Our starting design is an 88-residue helical minibinder that sits against a bacterial acylphosphatase, mainly through its first and third helices.

Target: MNTVHQHIIVIGLVQGVGFRYFAVMQARRLGIAGWVRNRRDGSVEVDAQGDDEAVDAFVSALRQGPRWAEVQQVKVTDLAVDDGILYGFSVRAD

Starting binder: SNEEVEFLIRRHKKNGKDMLEIIDKIKNKEAKKDLKKRYLKLYKIKLNLYELMLSLGEEERYEVMKLVNDPGDFIQQVYMEVQEALKQ

Predicted starting complex, target first:
């Protein structure tokens, strides 16, 4: 079991299509801690920490997105594991 | 730009047609009626927000775009309920 922490930027037609709701539901299903928010540039920003297999599955779900999203690119950056991120996944203020 | 907002409006209308076609496939008449009513309310709210953006400057458009996210989330929730209803 390996914990990973990733910063994720989702680029495309991804705002206004329920992406935040989708991300919350996927994170809760997979046991991912972190948050999601919309960025001014039109992208969706995600912070995700959890088991490495669960985070991989979560990122795969983000690449697909909810119905009517058009995901063009997903940028993933590895971060140091943050002991302050223990559980829960929420929408963060824009 | 107005062109970007007009694209969003056209896309929203296309997605609305698609969603209504999916809802029409629901066999349970009461579920179909309820989900269609709920979807159409959200559809109209989102459409009105996009149309409002055409009359605004870029700073105000950003604030309105933040408001679009809420009906977008609720529409996705209704879509999941539609998918569940189709299993019957």
């Amino acid at each position: 079991m390996n914990t990973v922490h990733q910063h994720i930027i989702v680029i495309g037609l991804v705002q206004g299509v329920g992406f935040r709701y989708f991300a919350v539901m996927q994170a809760r299903r997979l046991g991912i801690a972190g948050w999601v928010r919309n960025r001014r540039d039109g992208s969706v920003e995600v912070d995700a920490q959890g088991d490495d297999e669960a985070v991989d599955a979560f990122v795969s779900a983000l690449r697909q997105g909810p119905r009517w999203a058009e995901v063009q690119q997903v940028k993933v950056t590895d971060l140091a594991v943050d002991d302050g991120i223990l559980y829960g996944f929420s929408v963060r203020a824009d | 730009s107005n062109e970007e907002v007009e694209f969003l409006i056209r896309r929203h209308k296309k997605n609305g047609k698609d969603m209504l076609e999916i809802i029409d496939k629901i066999k349970n008449k009461e579920a179909k009626k309820d989900l269609k009513k709920r979807y159409l309310k959200l559809y109209k709210i989102k459409l009105n927000l996009y149309e409002l953006m055409l009359s605004l400057g870029e700073e105000e458009r950003y604030e309105v775009m933040k408001l679009v996210n809420d009906p977008g989330d609720f529409i996705q929730q209704v879509y999941m309920e539609v998918q569940e209803a189709l299993k019957q």

Helix 1 lies against the target's Leu13, Trp68 and Glu70, while helix 3 follows the target's Gln15–Gly18 loop and neighboring Arg20 and Tyr21. All structures and outcomes here are computed, not measured.

## Mutant 1

Problem: Binder Arg11 and Asp73 form salt bridges with target Glu70 and Arg20, respectively, and binder Tyr62 rests on target Arg40. With Arg11→Leu, Tyr62→His and Asp73→Leu, should we expect improvement?

Solution: No, expect a steep decline. No reliable pose emerges, perhaps because leucine cannot sustain those charge pairs.

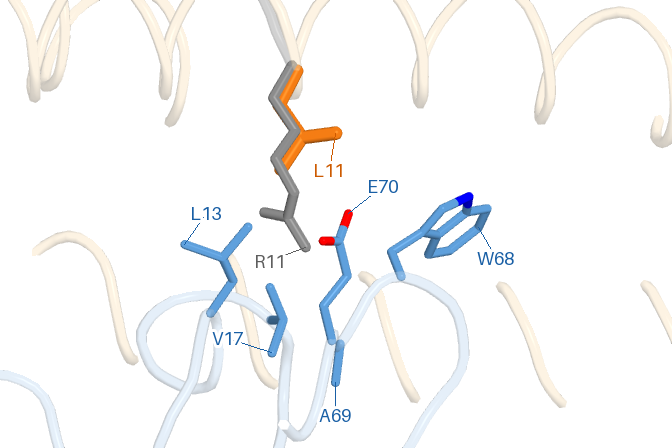
Arg11→Leu overlaid on the earlier pose near target Leu13, Trp68 and Glu70, with the old side chain gray, the new orange and the target blue. The close-ups each come from a single predicted structure, whose polar contacts are dashed; some don't hold up in repeat predictions, and the text doesn't count them.

## Mutant 2

Problem: Binder Ile22 grazes target Arg67, and binder Asp73 holds target Arg20 and Tyr21. Weaker or stronger with Ile22→Asp and Asp73→Gln?

Solution: Much weaker, by prediction. The binder's placement becomes uncertain, possibly from losing the charge opposite target Arg20.

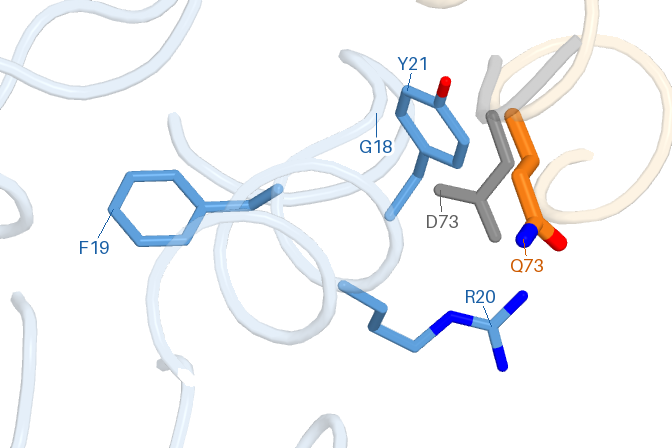
Asp73→Gln overlaid on the earlier pose, beside target Arg20 and Tyr21.

## Mutant 3

Problem: In helix 3, Gly72 skims the target's loop and Gln76 touches target Tyr21 and Pro66. How does Gly72→Ala with Gln76→Met stack up against the start?

Solution: Far ahead in predicted binding, so both changes stay. Ala72 meets target Gly16 and Val17, and Met76 adds contact with target Gly18 and Trp68. Fuller nonpolar packing probably helps, though neither change can claim sole credit.

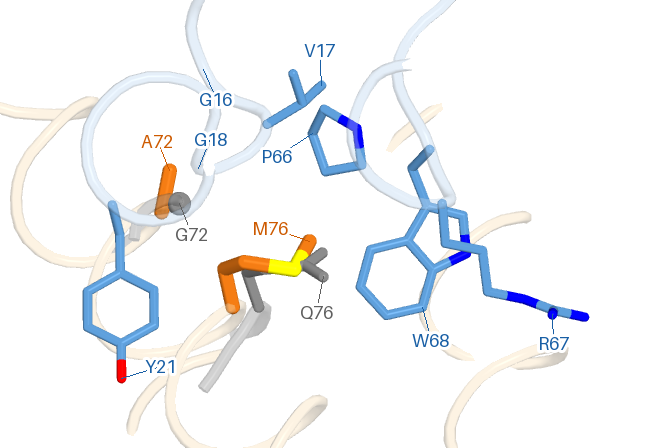
Gly72→Ala and Gln76→Met among target Gly16, Val17, Tyr21 and Trp68.

## Mutant 4

Problem: Binder Ile22 now leans on target Arg67, and binder Met76 nestles against target Tyr21 and Trp68. Would Ile22→Asp with Met76→Arg raise or lower binding?

Solution: Lower it sharply, the prediction says, leaving no dependable pose. Charged groups probably suit these packing sites poorly.

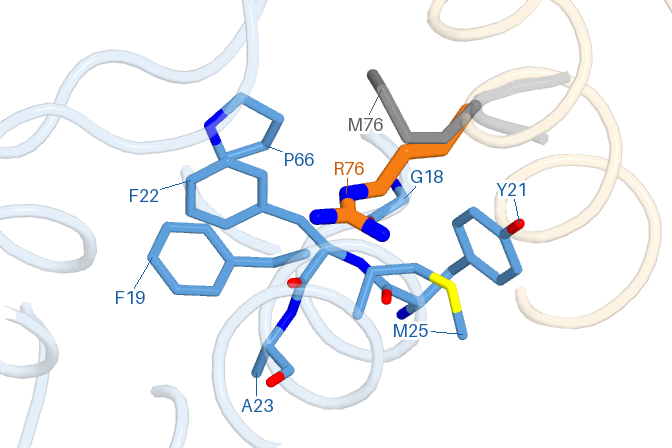
Met76→Arg overlaid on the earlier pose, near target Gly18, Tyr21 and Pro66.

## Mutant 5

Problem: Binder Asp18 bonds to target Arg67 and Trp68. In helix 2, Lys37 has no lasting contact, and Lys46 hydrogen-bonds to the target's Gly16 backbone. What do Asp18→Glu, Lys37→Arg and Lys46→Glu do to affinity?

Solution: They reduce predicted affinity. Glu18 keeps the hydrogen bond but not the salt bridge, and Glu46 loses the backbone bond, probably because glutamate cannot donate one.

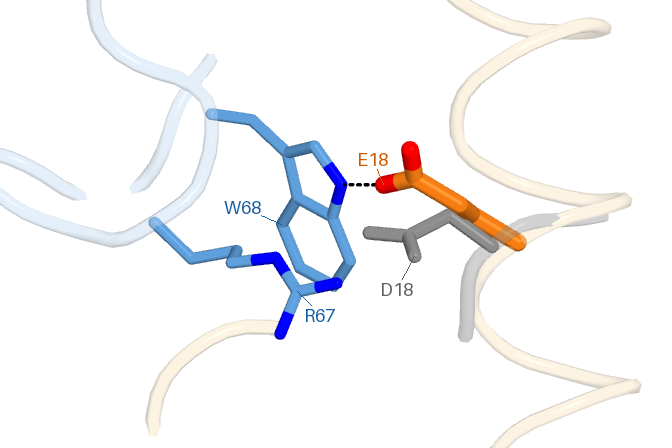
Asp18→Glu beside target Arg67 and Trp68.

## Mutant 6

Problem: Binder Lys14 has no regular partner, while Lys46 and Met76 engage the target's loop. Is Lys14→Arg with Lys46→Gln and Met76→Asn better, worse or a tie?

Solution: Far worse, as modelled. Arg14 pairs with target Glu70, and Gln46 keeps the backbone bond. Asn76 hydrogen-bonds to target Gly18 but leaves target Pro66 and Trp68, suggesting that polar contacts cannot replace this packing.

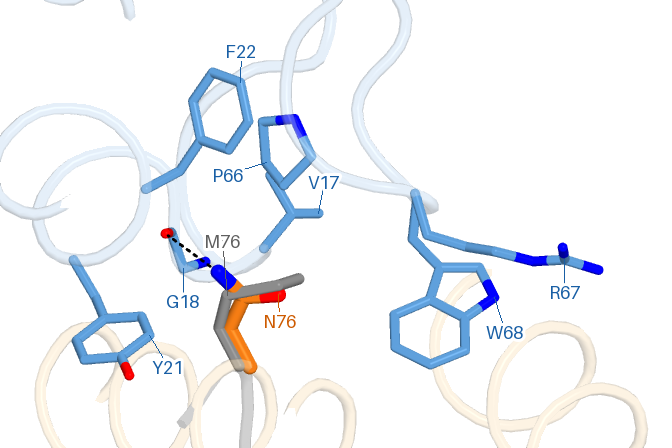
Met76→Asn among target Gly18, Tyr21, Pro66 and Trp68.

## Mutant 7

Problem: Binder Asp18 engages target Arg67 and Trp68, while binder Lys14 and Pro71 lack stable contacts. Should we expect improvement from Lys14→Arg, Asp18→Glu and Pro71→Val?

Solution: Yes, a large improvement is expected, and all three carry forward. Glu18 keeps the old bonds and also presses against target Trp68, while Arg14 only brushes target Glu70. Val71 finds no partner, but replacing proline may steady helix 3. Glu18 also appeared in mutant 5, so it guarantees no gain.

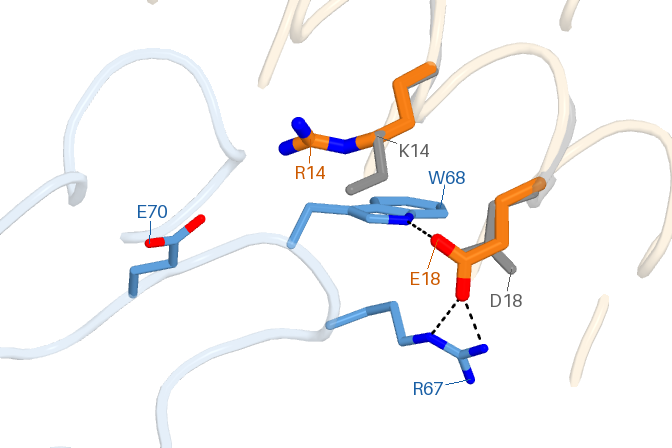
Asp18→Glu and Lys14→Arg near target Arg67, Trp68 and Glu70.

## Mutant 8

Problem: Binder Val68 grazes target Gly16, and binder Met80 covers target Tyr21, Phe22 and Met25. Weaker or stronger with Val68→Ser and Met80→Trp?

Solution: Neither, by prediction, so they are not kept. Ser68 loses touch and Trp80 retains only target Met25, suggesting a tolerant patch.

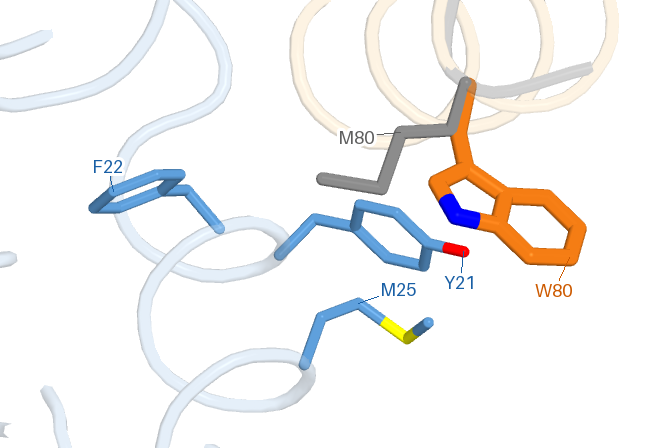
Met80→Trp beside target Tyr21, Phe22 and Met25.

## Mutant 9

Problem: Binder Met65 skims target Gly16, and binder Asn69 hydrogen-bonds to target Gln15, Gly16 and Arg20. How does Met65→Phe with Asn69→Val compare with the best design so far?

Solution: Far behind in predicted binding. Phe65 rests on target Gln15, but Val69 loses the hydrogen bonds that likely anchor helix 3 to the loop.

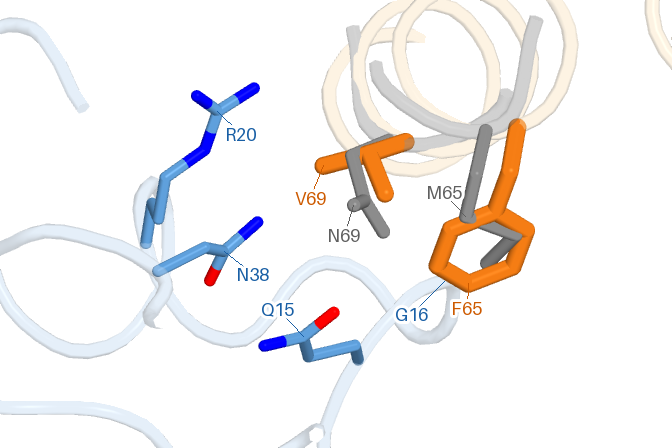
Asn69→Val and Met65→Phe near target Gln15, Gly16 and Arg20.

## Mutant 10

Problem: Binder Glu18 pairs with target Arg67, and binder Ala72 fits against target Gly16 and Val17. Would Glu18→Lys with Ala72→Tyr raise or lower binding?

Solution: Expect much lower binding, with no trustworthy pose. Tyrosine may crowd the loop, and lysine may repel the target's arginine.

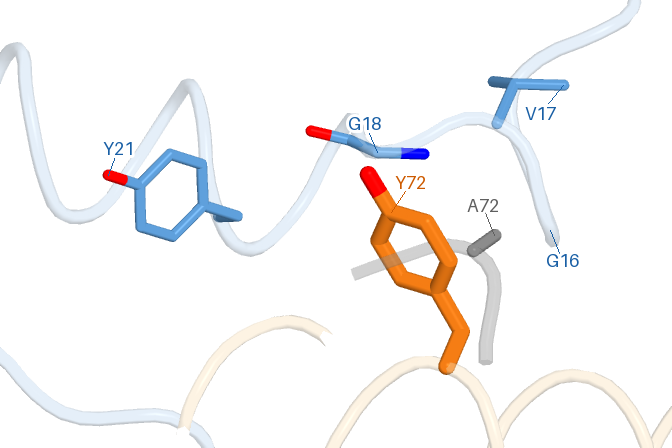
Ala72→Tyr beside target Gly16, Val17 and Gly18.

## Mutant 11

Problem: Binder Phe7 lies on target Leu13, while binder Glu59 and Asp70 pair with target Arg40 and Arg20, respectively. What do Phe7→Val, Glu59→Asp and Asp70→Phe do to affinity?

Solution: Computed affinity falls sharply. Asp59 preserves its salt bridge, so the likelier causes are lost packing at binder position 7 and lost charge at 70.

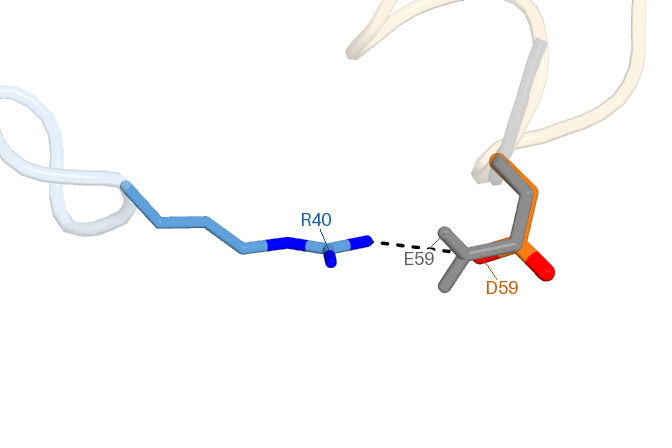
Glu59→Asp beside target Arg40.

## Mutant 12

Problem: Binder Glu18 holds target Arg67 and Trp68, and binder Asp73 holds target Arg20 and Tyr21. Is Glu18→Ala with Asp73→Glu better, worse or a tie?

Solution: Far worse, by prediction. Glu73 keeps its partners and reaches target Gly18, but Ala18 disengages and binder Arg11 loses its usual contacts. Helix 1 may have loosened.

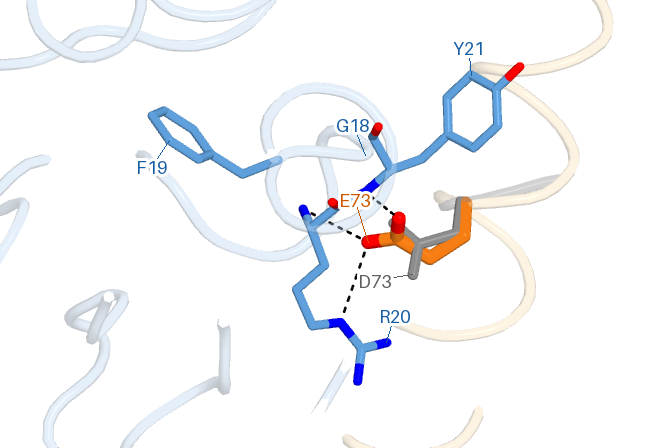
Asp73→Glu beside target Gly18, Arg20 and Tyr21.

## Mutant 13

Problem: Binder Arg11 touches target Leu13, Trp68 and Glu70, and binder Met80 spans target Tyr21, Phe22 and Met25. Should Arg11→Lys with Met80→Ala improve the binder?

Solution: No, expect no meaningful change, and neither is kept. Lys11 retains the bond to the target's Trp68 backbone, and Ala80 still meets target Met25. The lost contacts seem dispensable.

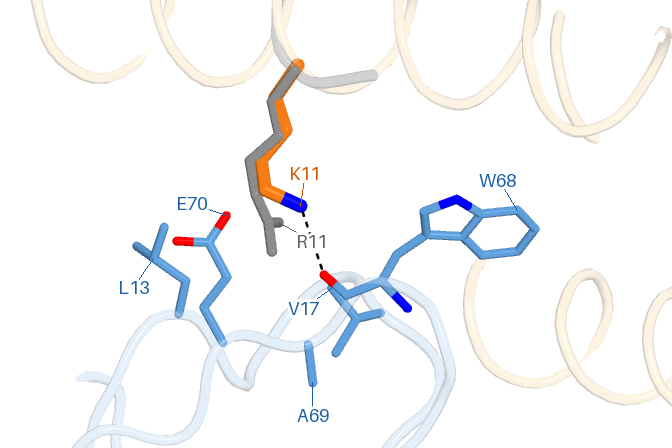
Arg11→Lys near target Leu13, Trp68 and Glu70.

## Mutant 14

Problem: Binder Glu18 bonds to target Arg67 and Trp68, and binder Met65 brushes target Gly16. Weaker or stronger with Glu18→Ile and Met65→Asn?

Solution: Weaker, as modelled. Ile18 still lies against target Trp68, and Asn65 grazes target Gln15. Losing the glutamate's polar bonds, along with binder Arg11's contacts, is a plausible cause.

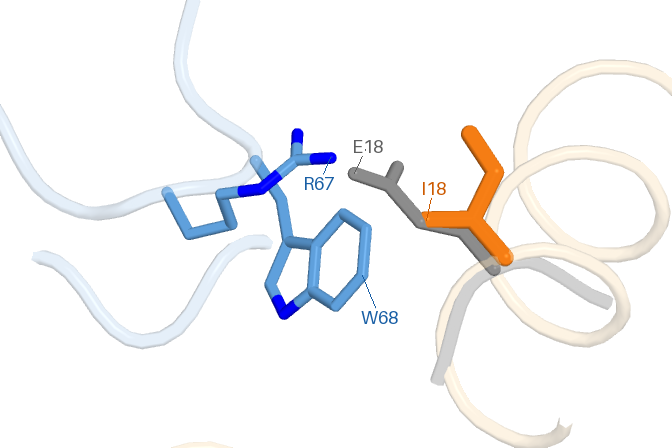
Glu18→Ile beside target Arg67 and Trp68.

## Mutant 15

Problem: Binder Glu18 and Asp70 pair with target Arg67 and Arg20, respectively. How does Glu18→Lys with Asp70→Gly stack up against the best design so far?

Solution: Far behind, by prediction. Lys18 rests on target Trp68, but the salt bridges vanish, suggesting that these arginines need acidic partners.

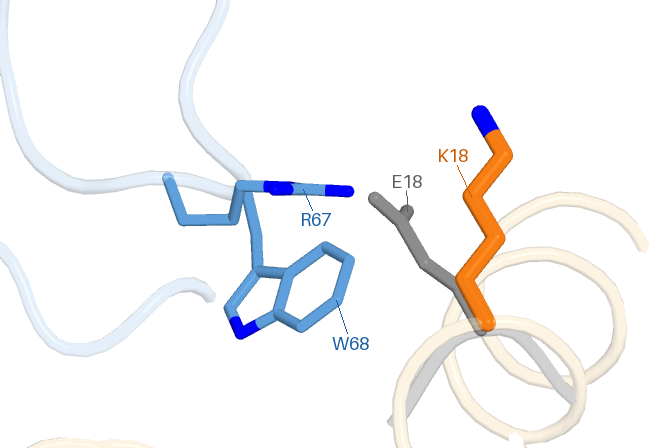
Glu18→Lys beside target Arg67 and Trp68.

## Mutant 16

Problem: Binder Phe7 and Arg11 share target Leu13, and binder Met76 sits against target Tyr21 and Trp68. Would Phe7→Gly, Arg11→Tyr and Met76→Arg raise or lower binding?

Solution: Expect a large drop. As with Arg76 in mutant 4, no convincing pose appears, perhaps because packing suffers on both helices.

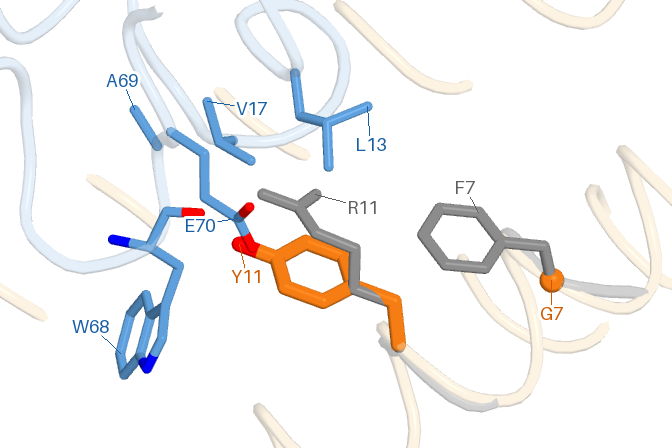
Arg11→Tyr and Phe7→Gly overlaid on the earlier pose, near target Leu13, Trp68 and Glu70.

## Mutant 17

Problem: Binder Arg11 reaches target Leu13, Trp68 and Glu70, and binder Tyr62 leans on target Arg40. What do Arg11→Gln and Tyr62→Ser do to affinity?

Solution: They reduce predicted affinity. Ser62 hydrogen-bonds to target Arg40, but binder Glu59 loses its salt bridge there and Gln11 has no lasting contact. Either site could be responsible.

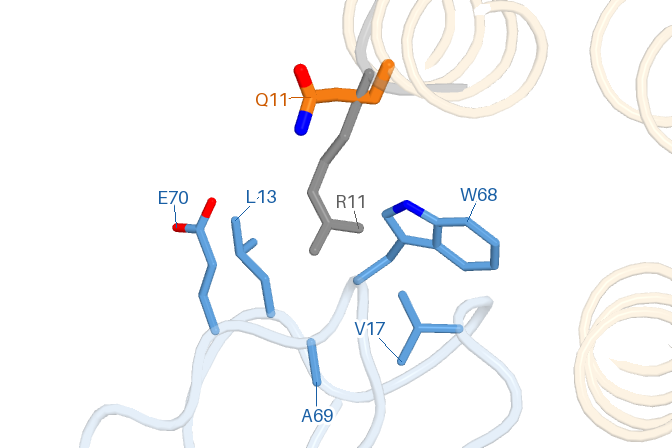
Arg11→Gln near target Leu13, Trp68 and Glu70.

## What this target wants

The overall best is mutant 7, predicted to bind far better than the start. It carries Lys14→Arg, Asp18→Glu, Pro71→Val, Gly72→Ala and Gln76→Met.

Final binder: SNEEVEFLIRRHKRNGKEMLEIIDKIKNKEAKKDLKKRYLKLYKIKLNLYELMLSLGEEERYEVMKLVNDVADFIMQVYMEVQEALKQ

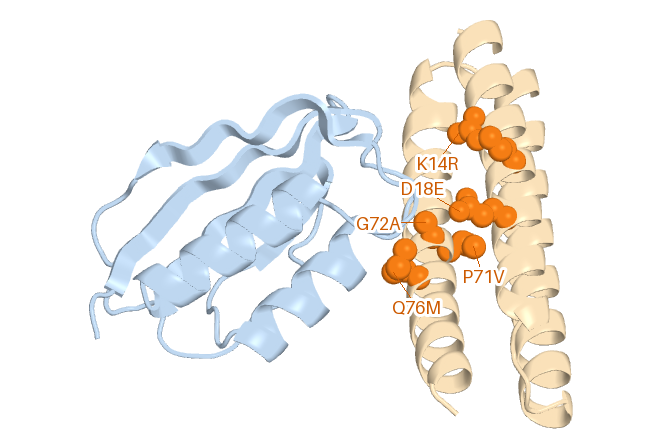
The final complex, with the target pale blue, the binder pale orange and the changed side chains as orange spheres.

Because changes came in groups, individual roles are inferred. On binder helix 3, the predictions favor a small Ala72 against the target's loop, a nonpolar Met76 beside target Tyr21, Pro66 and Trp68, and a hydrogen-bonding Asn69. They favor acids facing the target's arginines: binder Asp70 and Asp73 for target Arg20, and binder Glu18 for target Arg67. On helix 1, they also favor an aromatic Phe7 and a long, positive side chain at 11.

Binder position 80 appears forgiving. The predictions argue against bulk at 72, charged or short polar side chains at 76, a nonpolar residue at 69, and removing the acids at 18, 70 or 73.